The target is a TonB-dependent receptor-like beta-barrel domain-containing protein from a Marinimicrobia bacterium: MDASLGYLKTWVEKFIYFASEGMETSGGDREAAMSPVITGSLRLNYSNDSGIFGSVRTSYKSGYFYSDSHNEKAEPYTLTNLALGKSFGKTTAKIWIRNAFDERFTTRGFYFGLIPPNYPDQLWKSYGDPRQIGVSMDYKF

The starting design is an 80-residue minibinder: EYRLRLTLAARIDRDDDGTITATYFFTVRVSKDDNDGSRSYTWVEVFTVSGEDEDDAFARAVEAMLLAMEEALEVIEELQ

Computed backbone of the complex, before any changes:
Amino acid sequence: MDASLGYLKTWVEKFIYFASEGMETSGGDREAAMSPVITGSLRLNYSNDSGIFGSVRTSYKSGYFYSDSHNEKAEPYTLTNLALGKSFGKTTAKIWIRNAFDERFTTRGFYFGLIPPNYPDQLWKSYGDPRQIGVSMDYKF
Amino acid sequence: EYRLRLTLAARIDRDDDGTITATYFFTVRVSKDDNDGSRSYTWVEVFTVSGEDEDDAFARAVEAMLLAMEEALEVIEELQ
């Protein structure tokens, strides 16, 4: 069994900037962007003398801001991967599931406002893979 | 020593309108290791099935998986 727990305390001091001439905007005064405060992981592995093996891996990330000056937060998420297989003779076969609960999660986010005509500052996100299932077979000869 | 690895994976997506899309990845890898190093061939097939009914899309996915497994067994027999 392997387990980890992460706690990250960060703070960005409040700052003032002008988004356009004459417009004052504040940022900061909160945890740093892209920096989840709480993270955790757990991996359980199992095997026996008959060649049966399995694993469970789960991981968690708390929510976080995408930038130091914008207010959108990524939602917290939990990812779980499972595998179960058997080795016998020259053959290993397994079934597996990645993202077993079909969690929708983001991996990155950033802001830019380059879309005419008004060039609004918009959040653009990258998402992680949805649930995948599979079967694998390995044979030596 | 030769090694054959077969993988069939599926990604199932549901669109906002309820449409189910399944994408299948079939991978065959044959490798041989010897004193000079290793050689391998990797063959990947990807195919997508879309259905308006979740049960229909799933049924077609299962059928594709069974056919891929049958082909994999034939490859194993040919290598022996």
């Amino acid at each position: 069994m392997d387990a980890s727990l992460g706690y990250l305390k960060t703070w960005v001091e409040k700052f003032i900037y002008f988004a356009s001439e004459g417009m004052e905007t504040s940022g900061g005064d909160r945890e740093a962007a892209m920096s989840p405060v709480i993270t955790g992981s757990l991996r359980l592995n199992y095997s026996n003398d008959s060649g049966i093996f399995g694993s469970v891996r789960t991981s968690y990330k708390s929510g976080y801001f995408y930038s130091d000056s914008h207010n959108e937060k990524a939602e917290p998420y939990t990812l779980t991967n499972l595998a179960l297989g058997k080795s016998f003779g020259k053959t290993t076969a397994k079934i597996w599931i990645r993202n077993a609960f079909d969690e929708r999660f983001t991996t990155r986010g950033f802001y830019f406002g380059l879309i005419p005509p008004n060039y609004p500052d918009q959040l653009w996100k990258s998402y992680g893979d949805p649930r995948q299932i599979g079967v694998s077979m390995d044979y030596k000869f | 020593e030769y090694r054959l690895r077969l993988t069939l994976a599926a990604r199932i997506d549901r669109d906002d309108d309820g449409t189910i899309t399944a994408t299948y990845f079939f991978t065959v890898r044959v490798s041989k290791d010897d004193n000079d190093g290793s050689r391998s061939y990797t063959w990947v097939e990807v195919f997508t099935v879309s259905g308006e009914d979740e049960d229909d899309a799933f049924a077609r996915a299962v059928e594709a998986m069974l056919l891929a497994m049958e082909e994999a067994l034939e490859v194993i027999e040919e290598l022996q």

The site is the target's last strand, with neighbouring W96 and nearby loops. The binder's first strand lies alongside it, and binder residues 2, 4, 6, 8 and 10 form backbone hydrogen bonds with target F141, Y139, M137, V135 and I133, respectively. Because side chains alternate along a strand, the odd positions project from the opposite face.

All structures and binding outcomes here come from computation, not experiment. Each candidate is made from, and compared with, the best design so far, called the incumbent.

## Candidate 1: L8F and A10Y

Binder L8 and A10 meet target V135 and I133 through backbone hydrogen bonds alone. With both enlarged, the design is predicted to bind better and becomes the incumbent. Y10 now packs against I133, plausibly covering hydrophobic surface that alanine cannot reach, while F8 adds no contact. Elsewhere, binder L6 settles against target M137, and binder D16 forms a salt bridge with target R104. Neither mutation can be credited alone.

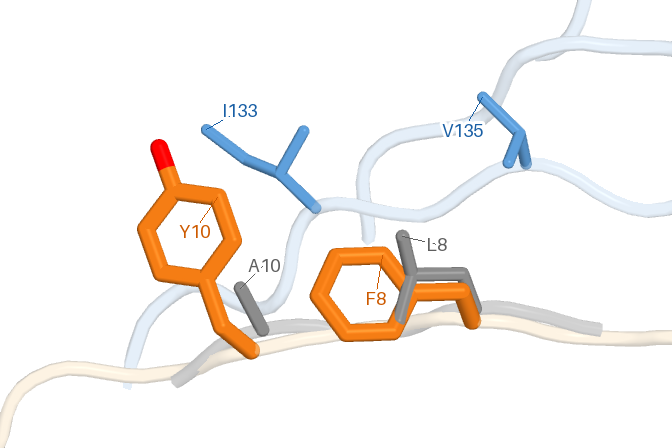
L8F and A10Y beside target V135 and I133, with old side chains gray, new ones orange and target residues blue. Dashes in these pictures mark polar contacts in a single prediction; some don't hold up in repeat predictions, and the text doesn't count them.

## Candidate 2: E1A

The binder's first residue only grazes target F141. Computed binding is about unchanged, and the incumbent stays. Alanine is just as peripheral, so this side chain probably contributes little.

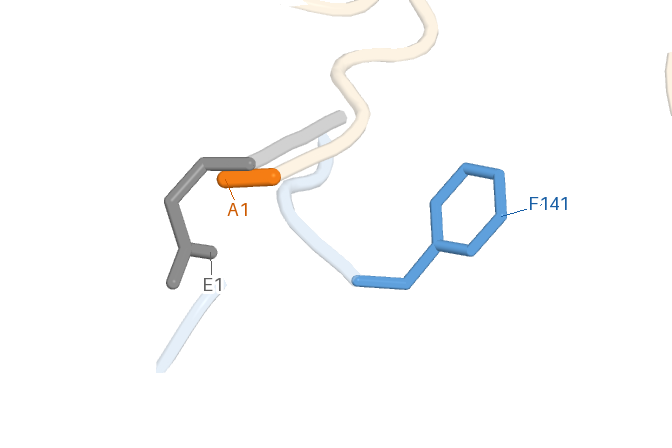
E1A near target F141.

## Candidate 3: L4T

Binder L4 pairs through its backbone with target Y139. Predicted affinity is lower, so the mutation is dropped. T4 keeps the pairing, but binder R3 loses its salt bridge to target D138, and L6 slips off M137. A polar side chain may suit this hydrophobic face poorly.

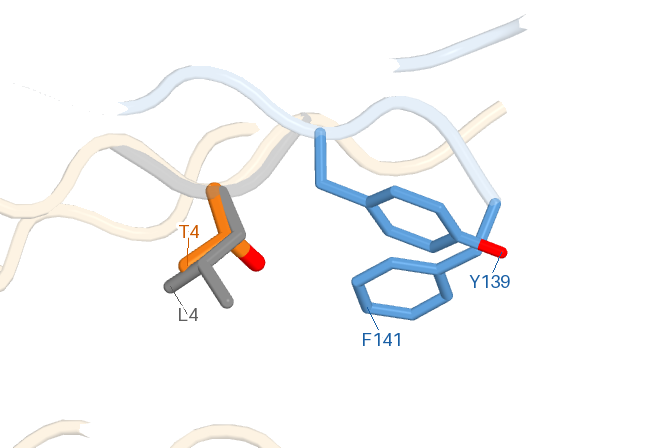
L4T with target Y139 and F141.

## Candidate 4: R3E

Binder R3 forms a salt bridge with target D138. Reversing its charge leaves computed binding about level, and the incumbent stands. E3 puts a like charge near D138 but packs against target K140, while binder R5 gains packing on D138. These contacts may offset the lost bridge.

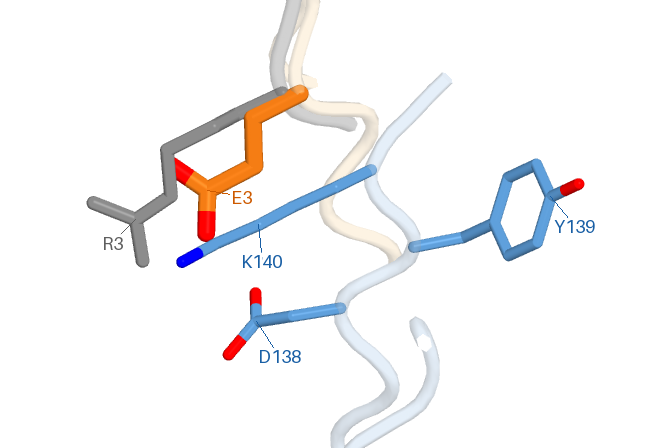
R3E with target D138, Y139 and K140.

## Candidate 5: L4F and L6D

Both binder leucines pair with the target backbone, and L6 also packs against M137. The combination is expected to hurt and is discarded. F4 reaches target Y139 and F141, but D6 loses the side-chain contact with M137. A charge beside methionine is a plausible cost, although the two effects cannot be separated.

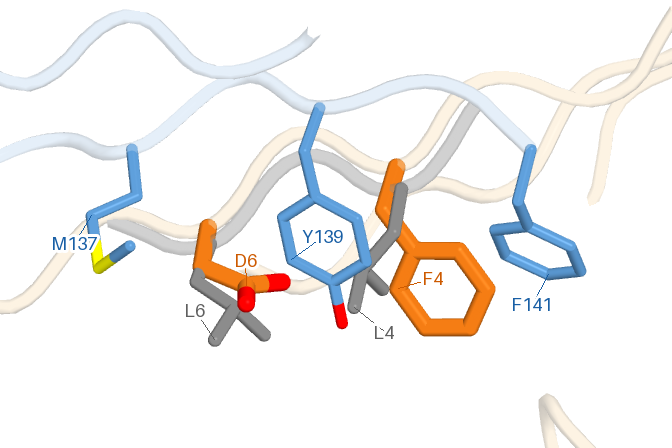
L4F and L6D with target M137, Y139 and F141.

## Candidate 6: T7K

Binder T7 hydrogen-bonds to target S136. Predicted affinity hardly moves, so threonine stays. K7 gives up that bond and lies against target W96, while binder R5 loses its salt bridge to D138. Lysine's long hydrocarbon stem may compensate by covering the aromatic ring.

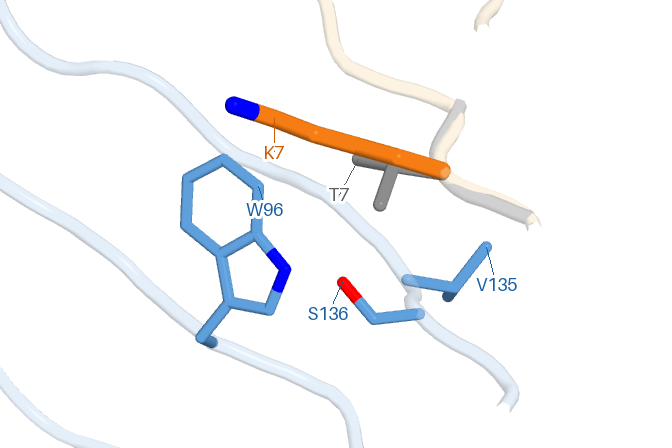
T7K with target W96, V135 and S136.

## Candidate 7: L4A

This mutation shortens binder L4, the backbone partner of target Y139. The design is predicted to bind about as well as the incumbent, which remains. The pairing survives, though L6 again leaves M137. That loss alone therefore seems unable to explain the L4T result; threonine's polarity or branching may matter more.

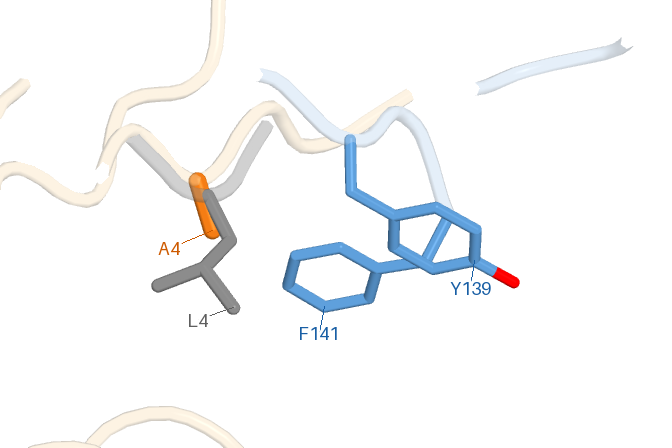
L4A with target Y139 and F141.

## Candidate 8: R3E and E70Q

Binder R3 bridges to target D138, whereas E70, on the helix, has no lasting target contact. Together the mutations are expected to make little difference, and neither is kept. E3 again sits near D138 and against K140, and Q70 stays out of the interface. The R3 bridge looks dispensable.

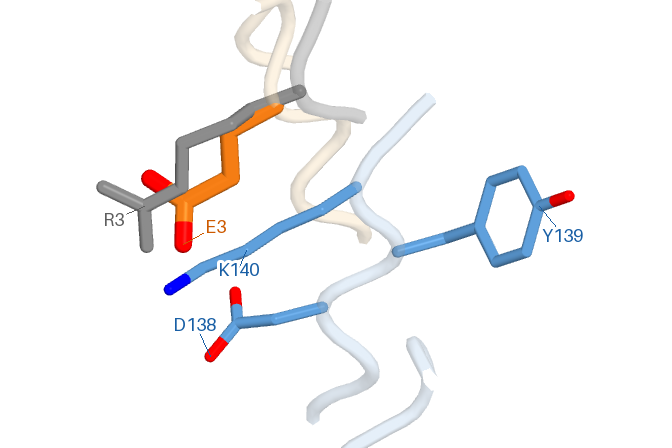
R3E beside target D138, Y139 and K140.

## Candidate 9: D16E

Binder D16, in a loop, forms a salt bridge with target R104. Computed binding holds steady, leaving the incumbent in place. E16 retains the charge but makes no stable contact, suggesting that this bridge depends on geometry and adds little.

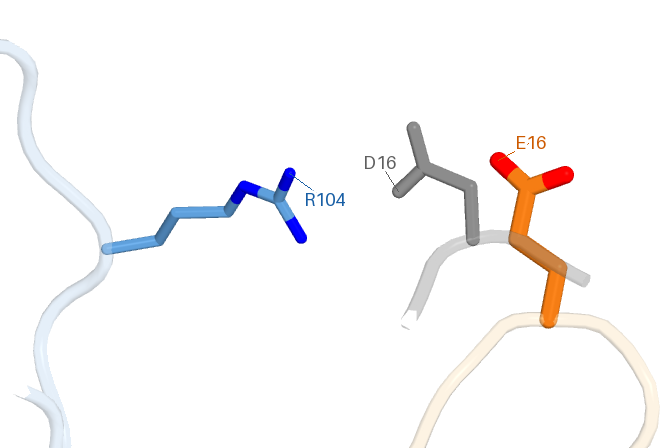
D16E near target R104.

## Candidate 10: Y2L and F8D

Binder Y2 both pairs with and packs against target F141, while F8 pairs with V135. Predicted affinity is about the same, so the pair is not adopted. L2 preserves the tyrosine's contacts, and D8 keeps the backbone bond. Either both mutations are neutral or their effects cancel.

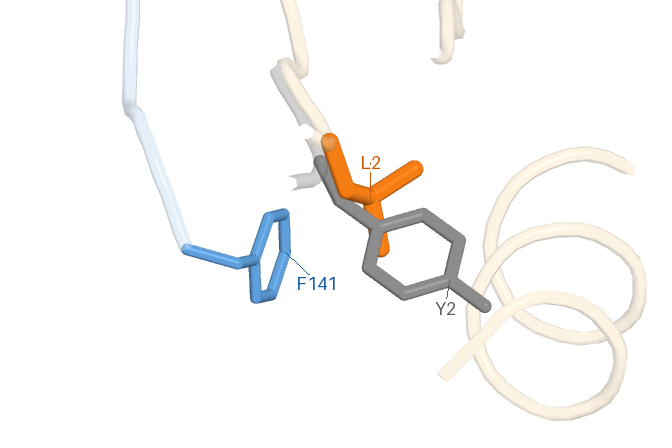
Y2L beside target F141.

## Candidate 11: L6V

Binder L6 pairs with target M137 and rests against its side chain. Valine is expected neither to help nor to hurt, and leucine stays. V6 loses the packing but keeps the backbone bond, so a smaller hydrophobic residue seems sufficient here.

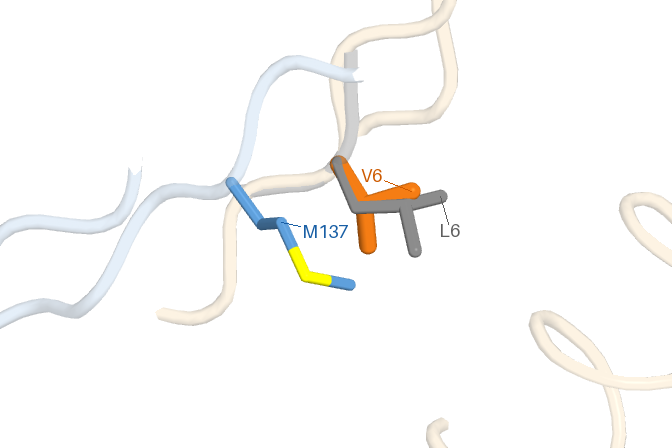
L6V beside target M137.

## Candidate 12: R5L and D13E

Binder R5 forms a salt bridge with target D138, and binder D13 touches target P130. Computed binding shows no real change, and the incumbent holds. L5 packs against D138, while E13 still touches P130. Packing may stand in for an exposed salt bridge, which water tends to weaken anyway.

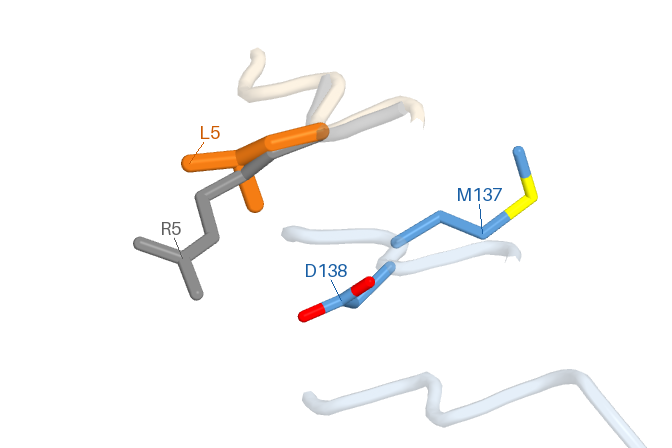
R5L with target M137 and D138.

## Candidate 13: R5V and R11S

Binder R5 and R11 bridge to target D138 and D129, and R11 also lies against P130 and Q132. This candidate is predicted to bind much like the incumbent and does not replace it. V5 packs on D138, S11 retains only Q132, and the bridge from binder D16 to R104 disappears. These charge pairs apparently carry little of the interface.

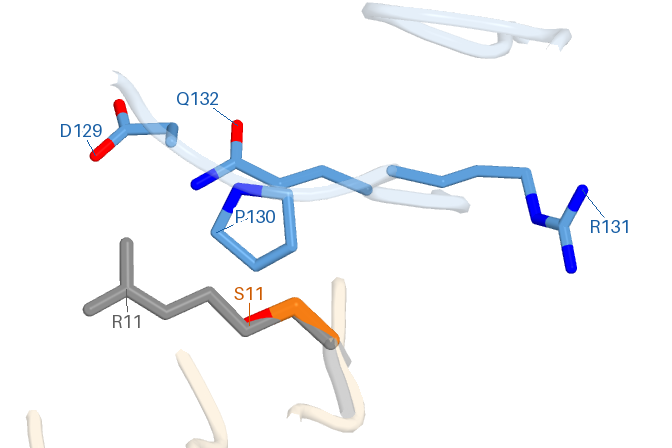
R11S with target D129, P130, R131 and Q132.

## Candidate 14: Y2L

Binder Y2, which pairs with and packs against target F141, now changes alone. Computed binding goes up, making this the incumbent. L2 has the same contacts, so they do not explain the gain, though leucine may fit the ring more comfortably. In hindsight, F8D probably cancelled this benefit in candidate 10.

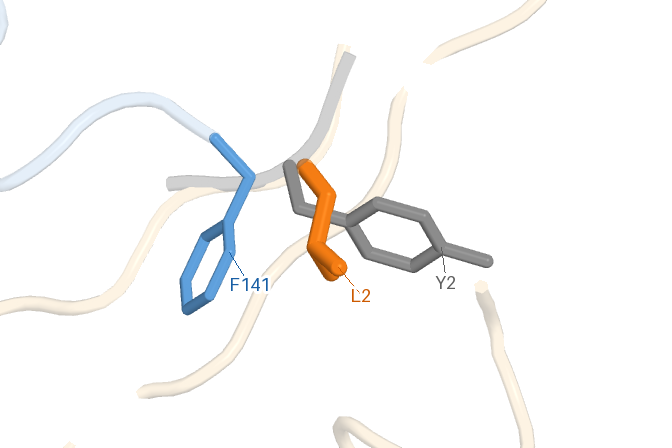
Y2L next to target F141.

## Candidate 15: A9W and V44Y

Binder A9 touches target W96, while V44, on the binder's third strand, has no steady contact with the target. The pair is expected to help, and both mutations are carried forward. W9 packs against W96 and Q132 and hydrogen-bonds to Q132, while binder R11 leaves Q132 and D13 leaves P130. Tryptophan's broad ring and NH group offer a likely explanation. Y44 remains out of contact, but an indirect contribution is possible.

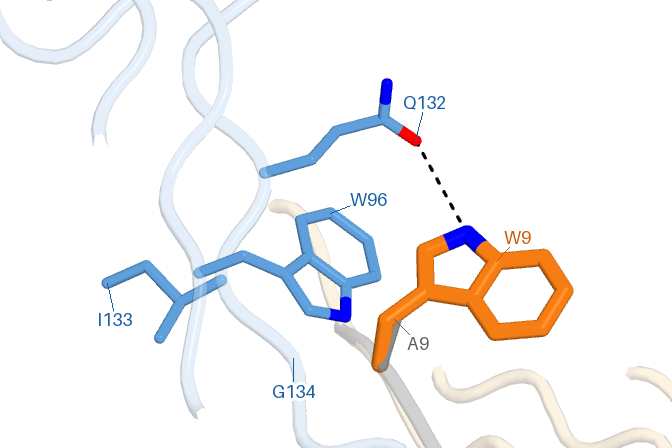
A9W with target W96, Q132, I133 and G134.

## Candidate 16: F8Q and Q80H

Binder F8 pairs with target V135, and the terminal Q80 just brushes target F141. Predicted affinity is far lower, and the incumbent is retained. Q8 keeps the backbone bond and H80 stays marginal, but binder W9 loses its hydrogen bond to Q132. Together with candidate 10, this suggests that position 8 prefers a hydrophobic side chain, perhaps to support the strand, although neither candidate isolates it.

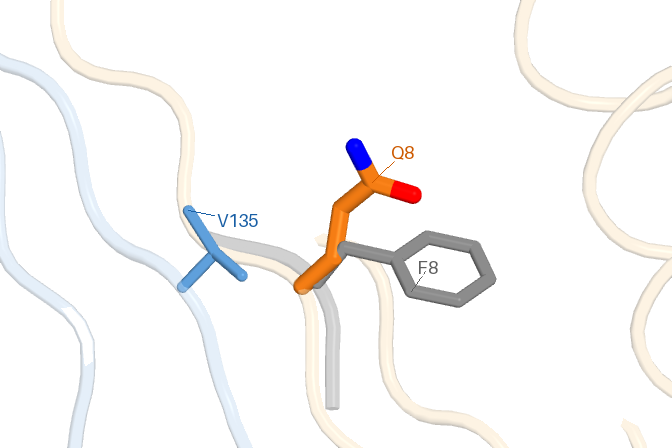
F8Q beside target V135.

## Candidate 17: R5F and Y10A

In the incumbent, binder R5 packs against target D138, and Y10 pairs with and covers I133. The design is predicted to bind worse, so both mutations are dropped. F5 shifts to S136, A10 loses the packing on I133, and W9 loses its hydrogen bond to Q132. Binder T7 gains a bond to the V135 backbone, and R11 returns to Q132. Uncovering I133 is the likelier cost, given candidate 1 and the earlier tolerance at position 5, but R5F may contribute.

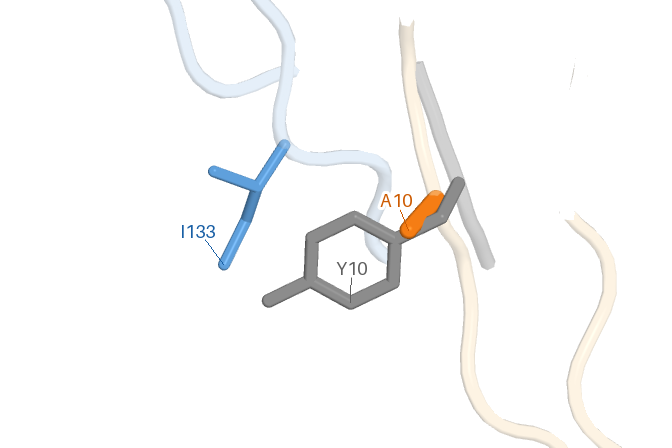
Y10A beside target I133.

## What the target wants

The overall best is candidate 15, which carries Y2L, L8F, A9W, A10Y and V44Y. It is predicted to bind far better than the start, with a confidently modelled interface.

Its sequence is: ELRLRLTFWYRIDRDDDGTITATYFFTVRVSKDDNDGSRSYTWYEVFTVSGEDEDDAFARAVEAMLLAMEEALEVIEELQ

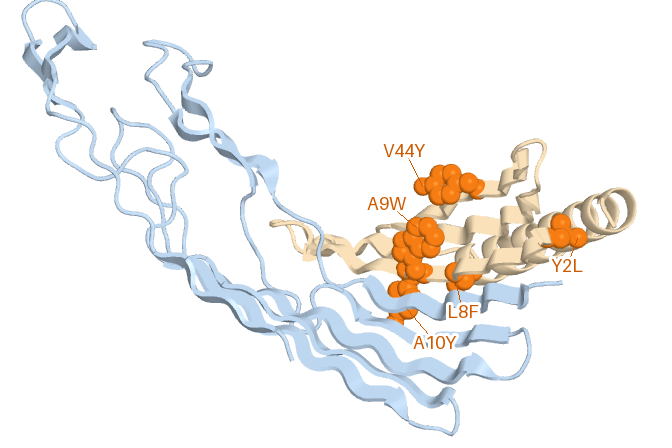
The final complex, with the target pale blue, the binder pale orange and side chains that differ from the start as orange spheres.

The predictions favor a binder strand paired with the target from I133 to F141, with hydrophobic side chains along the even face. Leucine is preferred to tyrosine at binder position 2, against F141, the only gain traced to a single mutation. Phenylalanine at 8 and tyrosine at 10, the latter covering I133, are favored together. On the opposite face, tryptophan at 9 appears to suit W96 and Q132, though it is tested only alongside V44Y.

Binder positions 4 and 6 accept smaller nonpolar residues, and the salt bridges from 3, 5, 11 and 16 look replaceable. The predictions argue against threonine at 4 and, less directly, against aspartate at 6, polar or charged residues at 8, and alanine at 10.